Side-chain replacements in a minibinder against a DUF4398 protein

The target is a DUF4398 domain-containing protein from Myxococcota: MRRPLPWTRLAPALLALALTSACMENGNDYYAEGLRLLGEAERGACDLGFDAASGQAVINASRISTCLEKTKEGLAQLEKAKELGVDHRESNELLEKTRAEVAQMESMLKMVSRMENTQHLD

The starting binder has 66 residues: ESIPMRRPEAFLIAAKQFVRENWGKLSPKVKEAGEFILNYPPDEPLSDEALERFEIIITAVSEAAQ

The two are predicted to dock like this:
């Protein structure tokens, strides 16, 4: 008695290989994206220190919120990189620093919002 | 080296300016918290104590505005 090789058994194996390949994420790609997002934030939304025209600090709830959102995007990429095995001194130091900065910006956003509400800026 | 996230030094400048602008609204007890903020080192990370003292100031200014 002879049975042909069941083609349906070959299809699941090939599909499993394809799914495994498609699901293999590179932690280094997430780390690089985190660095890019944090750098973009630093050069843009998180440049809170100075208005050259007035010579005064430029800070309000909207600017801190934008900075915080972008920083959180970068942090999420760093967290994913760590989850995927990126676990060296430099990446861990950046991750911890970024977490601490997010926590502090959340406190600052709360207080700047209260200052604006107290002053009735709108 | 990694890209450090810059601490928002602008917050401290704004906090000191808020204290200066509202000095007359502060009771003598709250002025003590105001002095702490005004003398806070400009390159020091904000401590939990600094944040709490600033909340006291904001609350006092808000009550005076009512």

The target site combines a helical face, where nonpolar Met108, Met111, Val112 and Met115 lie beside Arg114, with a strand-and-loop region around Leu48 and Ile59. The binder's first helix spans both, and its third lies along the helical face. Every structure and binding effect described here is computed, not measured. Each round alters the best binder so far, the incumbent.

How does Glu1Gln/Ser62Glu fare, when Glu1 at the binder's tip grazes target Glu90 and Ser62 in the third helix rests on target Thr118? Predicted binding is stronger, and the pair is carried forward. Gln1 has no lasting contact, while Glu62 forms a salt bridge with target Arg114. That charge pairing is a plausible cause, though neither replacement is tested alone.

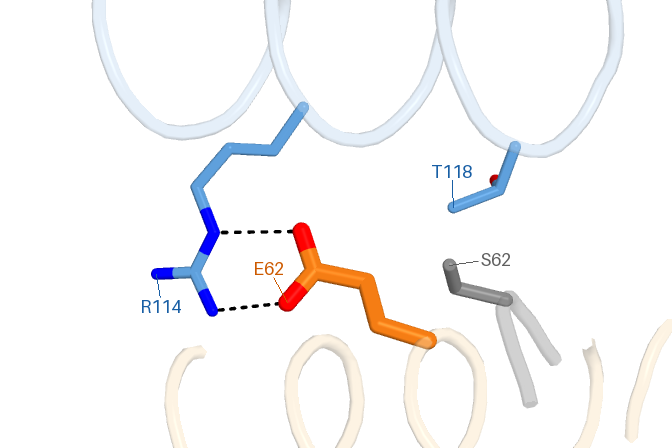
Ser62Glu near target Arg114 and Thr118, with the old side chain gray, the new one orange and target residues blue. Each close-up shows one of several predicted models, with close polar atoms joined by dashes; only those that persist from model to model count as bonds in the text.

What follows from Pro4Arg, at a binder strand position with no steady partner? It is expected to help and joins the incumbent. Arg4 lies against target Asp47 and forms a salt bridge with it, while binder Ala65 gains contact with target Leu121. A long, positive side chain probably makes use of an acid that proline cannot engage.

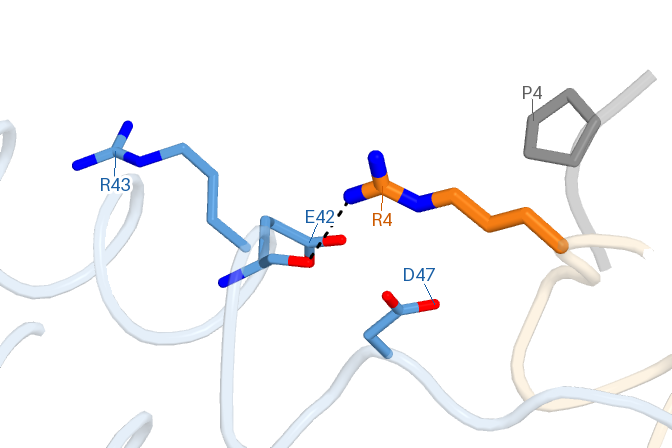
Pro4Arg with target Glu42, Arg43 and Asp47.

In the binder's first helix, Arg7 forms salt bridges with target Glu42 and Glu101 and touches Leu48, Cys67 and Met105, while Phe18 meets target Met115 and Thr118. What does Arg7Lys/Phe18Thr do? The variant is inferior by the score. Lys7 finds no steady partner, Thr18 only brushes Met115, and the binder shifts, losing salt bridges from its Arg4 and Lys25 to target Asp47 and Asp122. Lysine's shorter reach, the missing ring or both may be responsible.

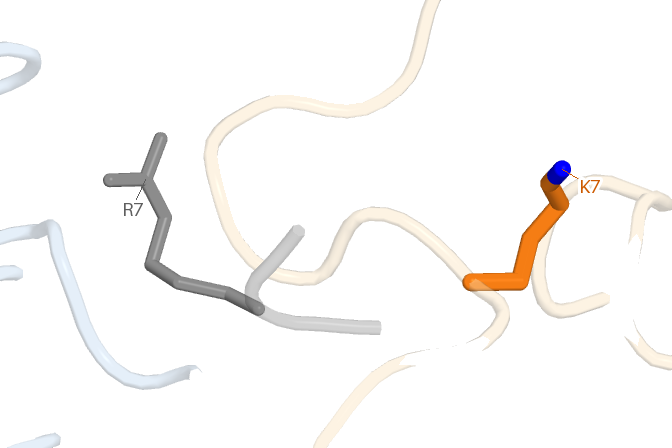
Arg7Lys with the old binder laid onto the new pose and no target residue near enough to draw.

Binder Ile3 lies against target Phe50, their backbones hydrogen-bonded, and binder Gln17 skims target Gln56. What comes of Ile3Trp/Gln17Asp? Predicted binding is weaker. Trp3 meets target Cys46 and Glu101 instead, Asp17 has no stable contact, and salt bridges from binder Arg4 and Arg7 to target Asp47 and Glu42 disappear. The bulky indole may draw the strand away from its partner.

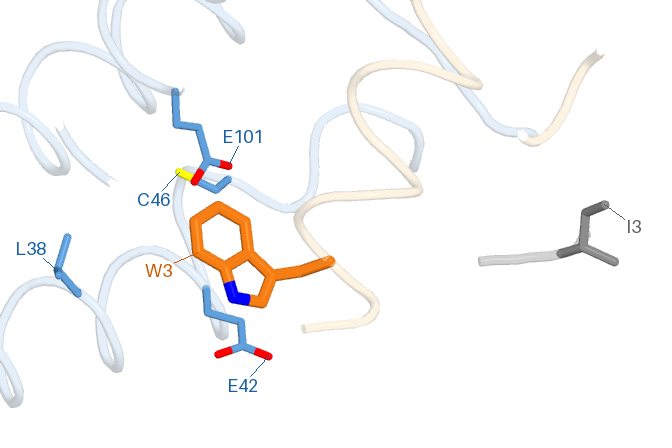
Ile3Trp with target Leu38, Glu42, Cys46 and Glu101, the old binder laid onto the new pose.

What about Ala10Met/Ile13Lys, where the original first-helix residues touch target Ile59 and Ala57, respectively? The pair is expected to hurt. Met10 meets target Leu48, which binder Arg7 no longer contacts, Lys13 hardly reaches Ala57, and binder Ala65 leaves target Leu121. Methionine may crowd its neighbour, and lysine's charge seems ill suited to this nonpolar patch.

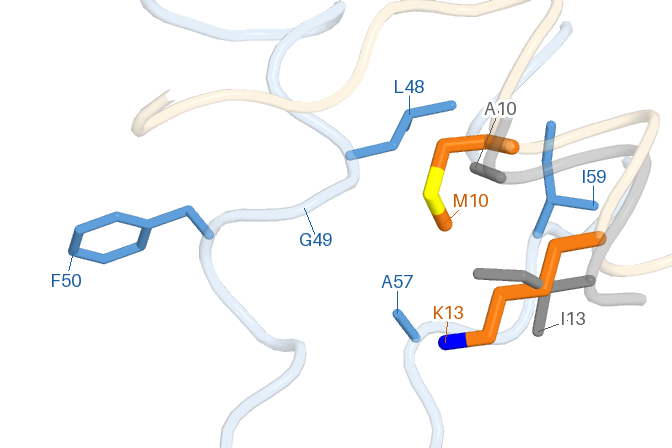
Ala10Met/Ile13Lys with target Leu48, Gly49, Phe50, Ala57 and Ile59.

Binder Ser2 grazes target Phe50, and binder Phe11 nestles against target Met108, Met111 and Val112. How does Ser2Val/Phe11Met compare? By the score, it is inferior. Val2 has no steady partner, while Met11 keeps all three. Contacts from binder Arg4, Ala10 and Phe18 to target Asp47, Ile59 and Thr118 loosen. Flexible methionine may brace the helix less well than a ring, although valine could share the blame.

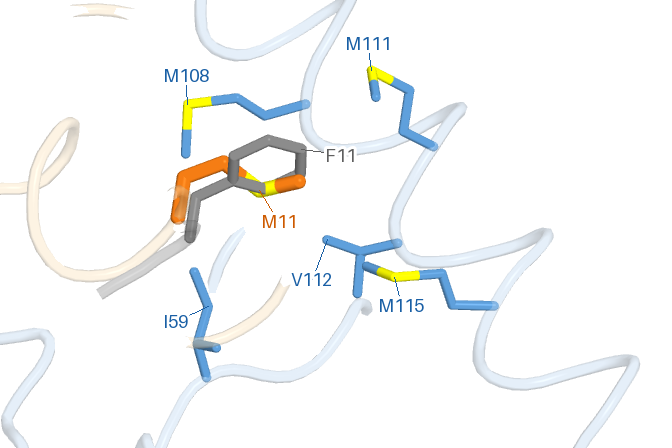
Phe11Met with target Ile59, Met108, Met111, Val112 and Met115.

What happens with Ser2Ile/Arg7Pro, given Ser2's light touch on target Phe50 and Arg7's contacts with target Glu42, Glu101, Leu48, Cys67 and Met105? Predicted binding is far stronger, and this becomes the incumbent. Ile2 rests on target Asp51, and Pro7 on target Cys46 and Leu48. Binder Ala10 and Leu46 gain packing against target Leu48 and Gln104, respectively. Proline often suits the start of a helix, and a closer fit may outweigh the lost salt bridges, but the credit belongs to the pair.

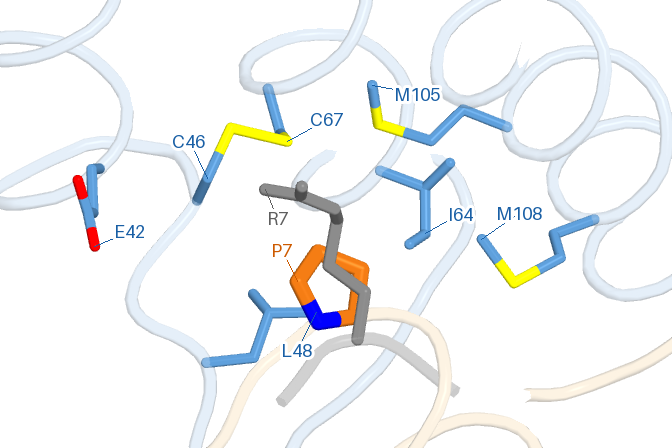
Arg7Pro with target residues including Glu42, Cys46, Leu48, Cys67 and Met105.

Binder Ile3 still pairs with target Phe50, and binder Ile13 touches target Ala57. What is the effect of Ile3Arg/Ile13Arg? These replacements are expected to hurt. The binder sits differently, with Arg3 contacting target Glu101, partly through a backbone hydrogen bond, and Arg13 lacking a lasting partner. Long, charged side chains probably fit the original nonpolar surroundings poorly.

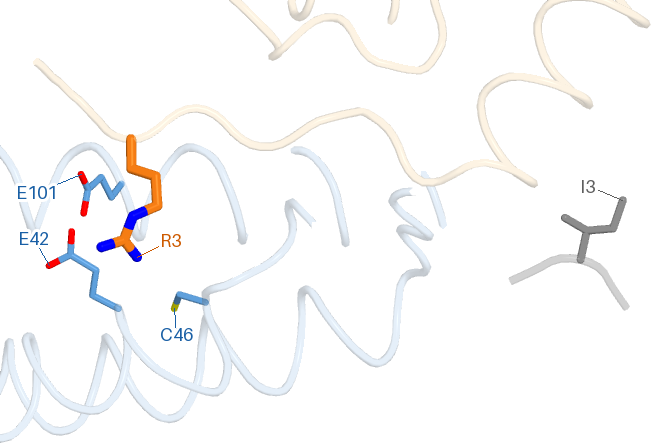
Ile3Arg with target Glu42, Cys46 and Glu101, the old binder laid onto the new pose.

How does Phe54Met fare, at a third-helix position that covers target Met111 and Met115? Predicted binding is about the same, so the incumbent stays. Met54 keeps only the Met111 contact, which suggests that a sizeable nonpolar side chain suffices here without being aromatic.

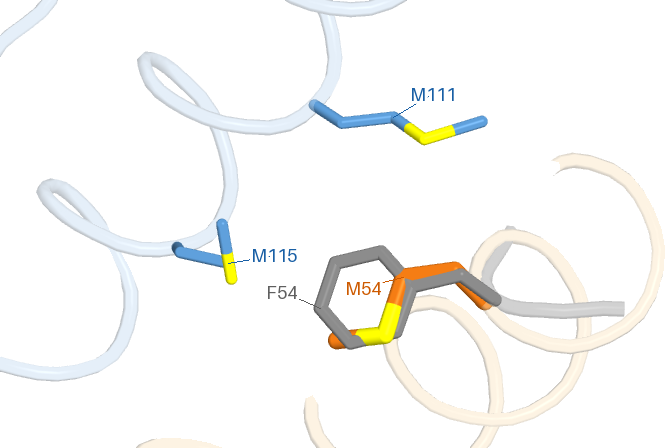
Phe54Met with target Met111 and Met115.

Binder Phe18 now touches target Met115, and binder Ala65 meets target Leu121. What does Phe18Trp/Ala65Leu bring? The variant is about level by the score and is not kept. Trp18 retains Met115 and adds packing and a hydrogen bond with target Thr118, while Leu65 moves to target Thr118 and Asp122. Binder Ile58 loses Met115, so gains and losses may cancel.

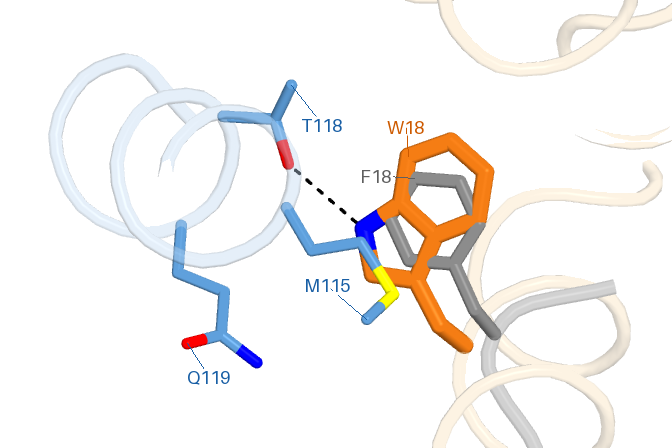
Phe18Trp with target Met115, Thr118 and Gln119.

What of Ile3Ala/Arg4Lys, where Ile3 pairs with target Phe50 and Arg4 with target Asp47? Little change in binding is expected, and the incumbent remains. Ala3 merely brushes target Gly49, while Lys4 touches Asp47 and forms a salt bridge with target Glu42. The strand seems to tolerate a small residue at position 3, at least with lysine beside it.

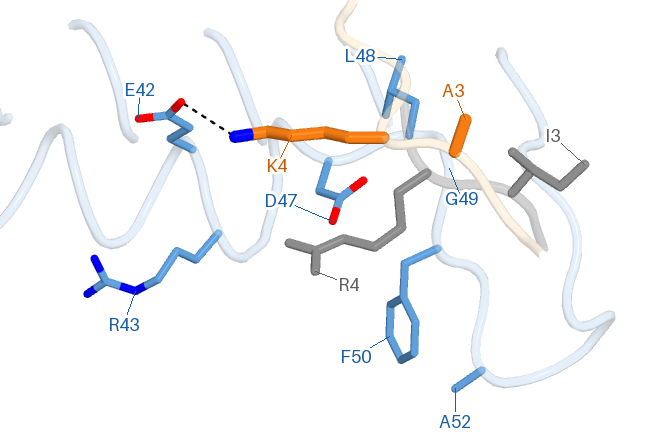
Ile3Ala/Arg4Lys with target residues including Glu42, Asp47, Gly49 and Phe50.

Binder Ile2 sits against target Asp51, and binder Pro7 against target Cys46 and Leu48. Where does Ile2Gln/Pro7Arg rank? It is far inferior by the score. Gln2 only skims target Gly49, Phe50, Asp51 and Val58. Arg7 regains its salt bridges to target Glu42 and Glu101 and its broad packing, yet binder Ile3 and Leu46 lose packing with target Phe50 and Gln104. Arginine's bulk may compromise the fit elsewhere, though this round again changes both positions together.

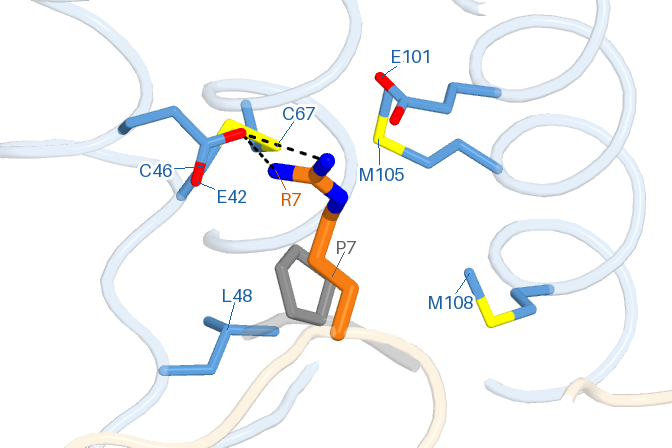
Pro7Arg with target residues including Glu42, Cys46, Leu48 and Glu101.

What does Ile58Lys do, where isoleucine in the third helix sits among target Met111, Arg114 and Met115? Predicted binding is far weaker. The binder cannot be placed reliably, so its new contacts are unknown. Burying a positive charge between methionines and beside an arginine is the likely cost.

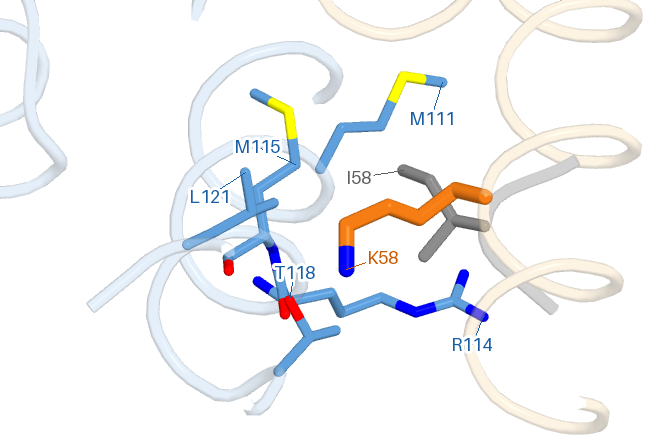
Ile58Lys with target Met111, Arg114, Met115, Thr118 and Leu121.

How does Phe54Arg turn out, replacing the ring that lies on target Met111 and Met115? It is expected to hurt greatly. No trustworthy arrangement of the complex emerges. Since methionine is tolerated here, the trouble is probably charge on a nonpolar surface more than loss of the ring.

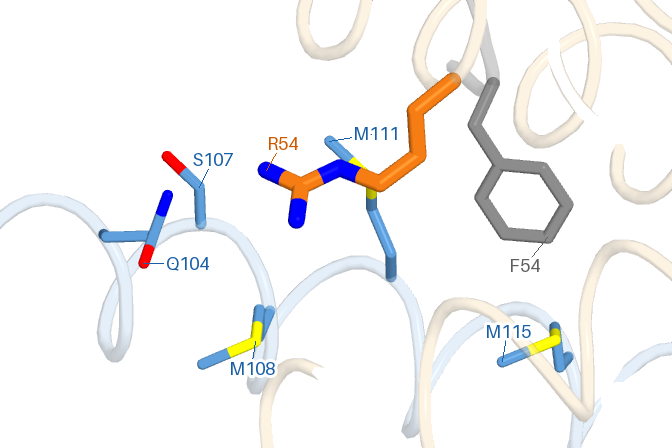
Phe54Arg laid onto the earlier design's pose, with target Gln104, Ser107, Met108, Met111 and Met115.

What results from Pro8Tyr, when this first-helix proline only brushes target Gln104 and Met108? Predicted binding is weaker. Tyr8 touches the same residues just as lightly, and binder Leu46 loses its packing against Gln104. The contacts explain little, though proline may help shape the start of the helix.

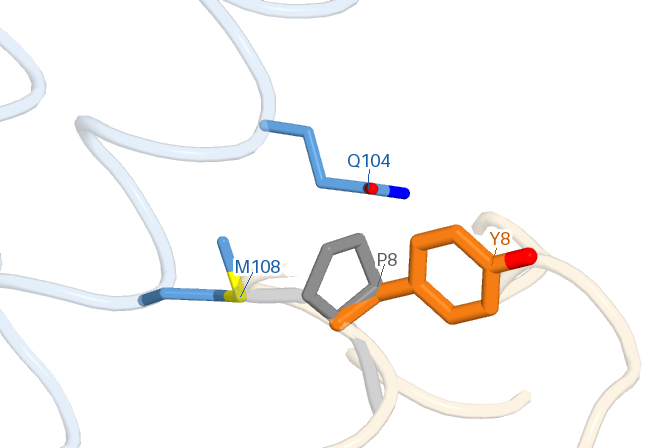
Pro8Tyr with target Gln104 and Met108.

With binder Pro8 grazing target Gln104 and Met108, and binder Phe54 covering target Met111 and Met115, how does Pro8Glu/Phe54Gln compare? By the score, it is far inferior. Glu8 skims Gln104 alone and Gln54 keeps only Met111, while binder Ala10, Leu46 and Ala65 lose packing with target Leu48, Gln104 and Leu121. Methionine at position 54 gives up Met115 without penalty, so glutamine's polarity and the lost proline are likelier causes.

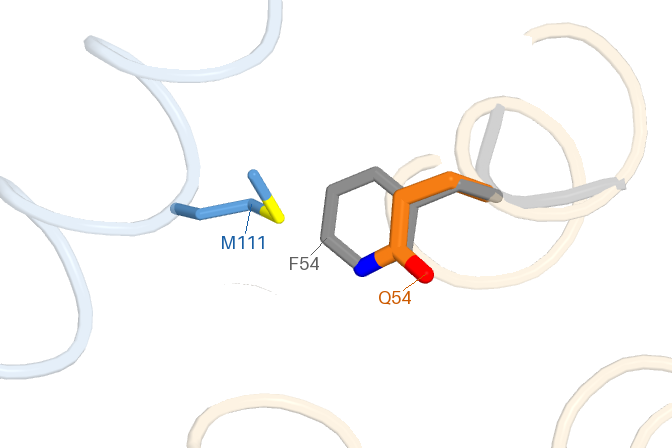
Phe54Gln with target Met111, the old binder laid onto the new pose.

What does Arg4Lys do by itself, where arginine lies against target Asp47 in a salt bridge? Predicted binding is essentially unchanged, and Arg4 stays. Lys4 preserves both the packing and the bridge, and binder Gln17 gains a hydrogen bond to the backbone of target Gly55. Either positive side chain appears to serve.

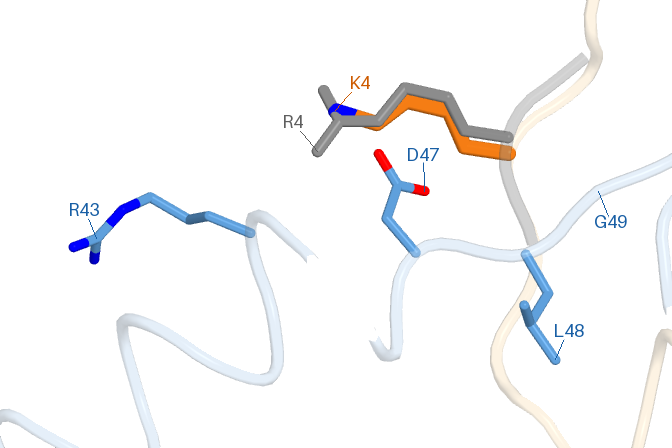
Arg4Lys with target Arg43, Asp47, Leu48 and Gly49.

The best design overall carries Glu1Gln/Ser2Ile/Pro4Arg/Arg7Pro/Ser62Glu. It is far superior to the start by the score, and its interface is confidently modelled. Its sequence is: QIIRMRPPEAFLIAAKQFVRENWGKLSPKVKEAGEFILNYPPDEPLSDEALERFEIIITAVEEAAQ

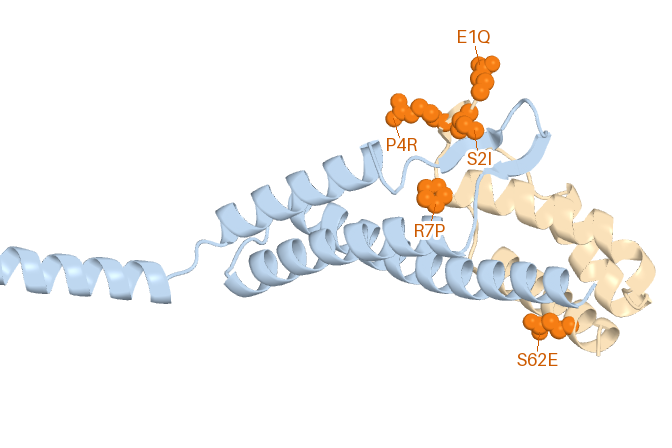
The whole final complex, with the target pale blue, the binder pale orange and side chains that differ from the start as orange spheres.

Against this target, the predictions favor nonpolar cover for the methionine-rich helix, supplied by binder Phe11, Phe18, Leu46, Leu51, Phe54 and Ile58. Methionine also serves at position 54, as does tryptophan at 18 alongside Leu65. At the edge of that patch, binder Glu55, Thr59 and Glu62 offer acidic or hydrogen-bonding partners to target Arg114.

They also favor a binder strand whose backbone pairs through Ile3 and Met5 with target Phe50 and Leu48, with a positive side chain at position 4 for target Asp47. Nearby in the binder, they prefer Ile2 together with Pro7, proline at 8, and small Ala10 together with nonpolar Ile13. They weigh most clearly against positive charge at binder positions 54 and 58. On the less certain evidence of paired replacements, they also disfavor glutamine at 54, tryptophan or arginine at 3, and arginine at 7 despite its salt bridges.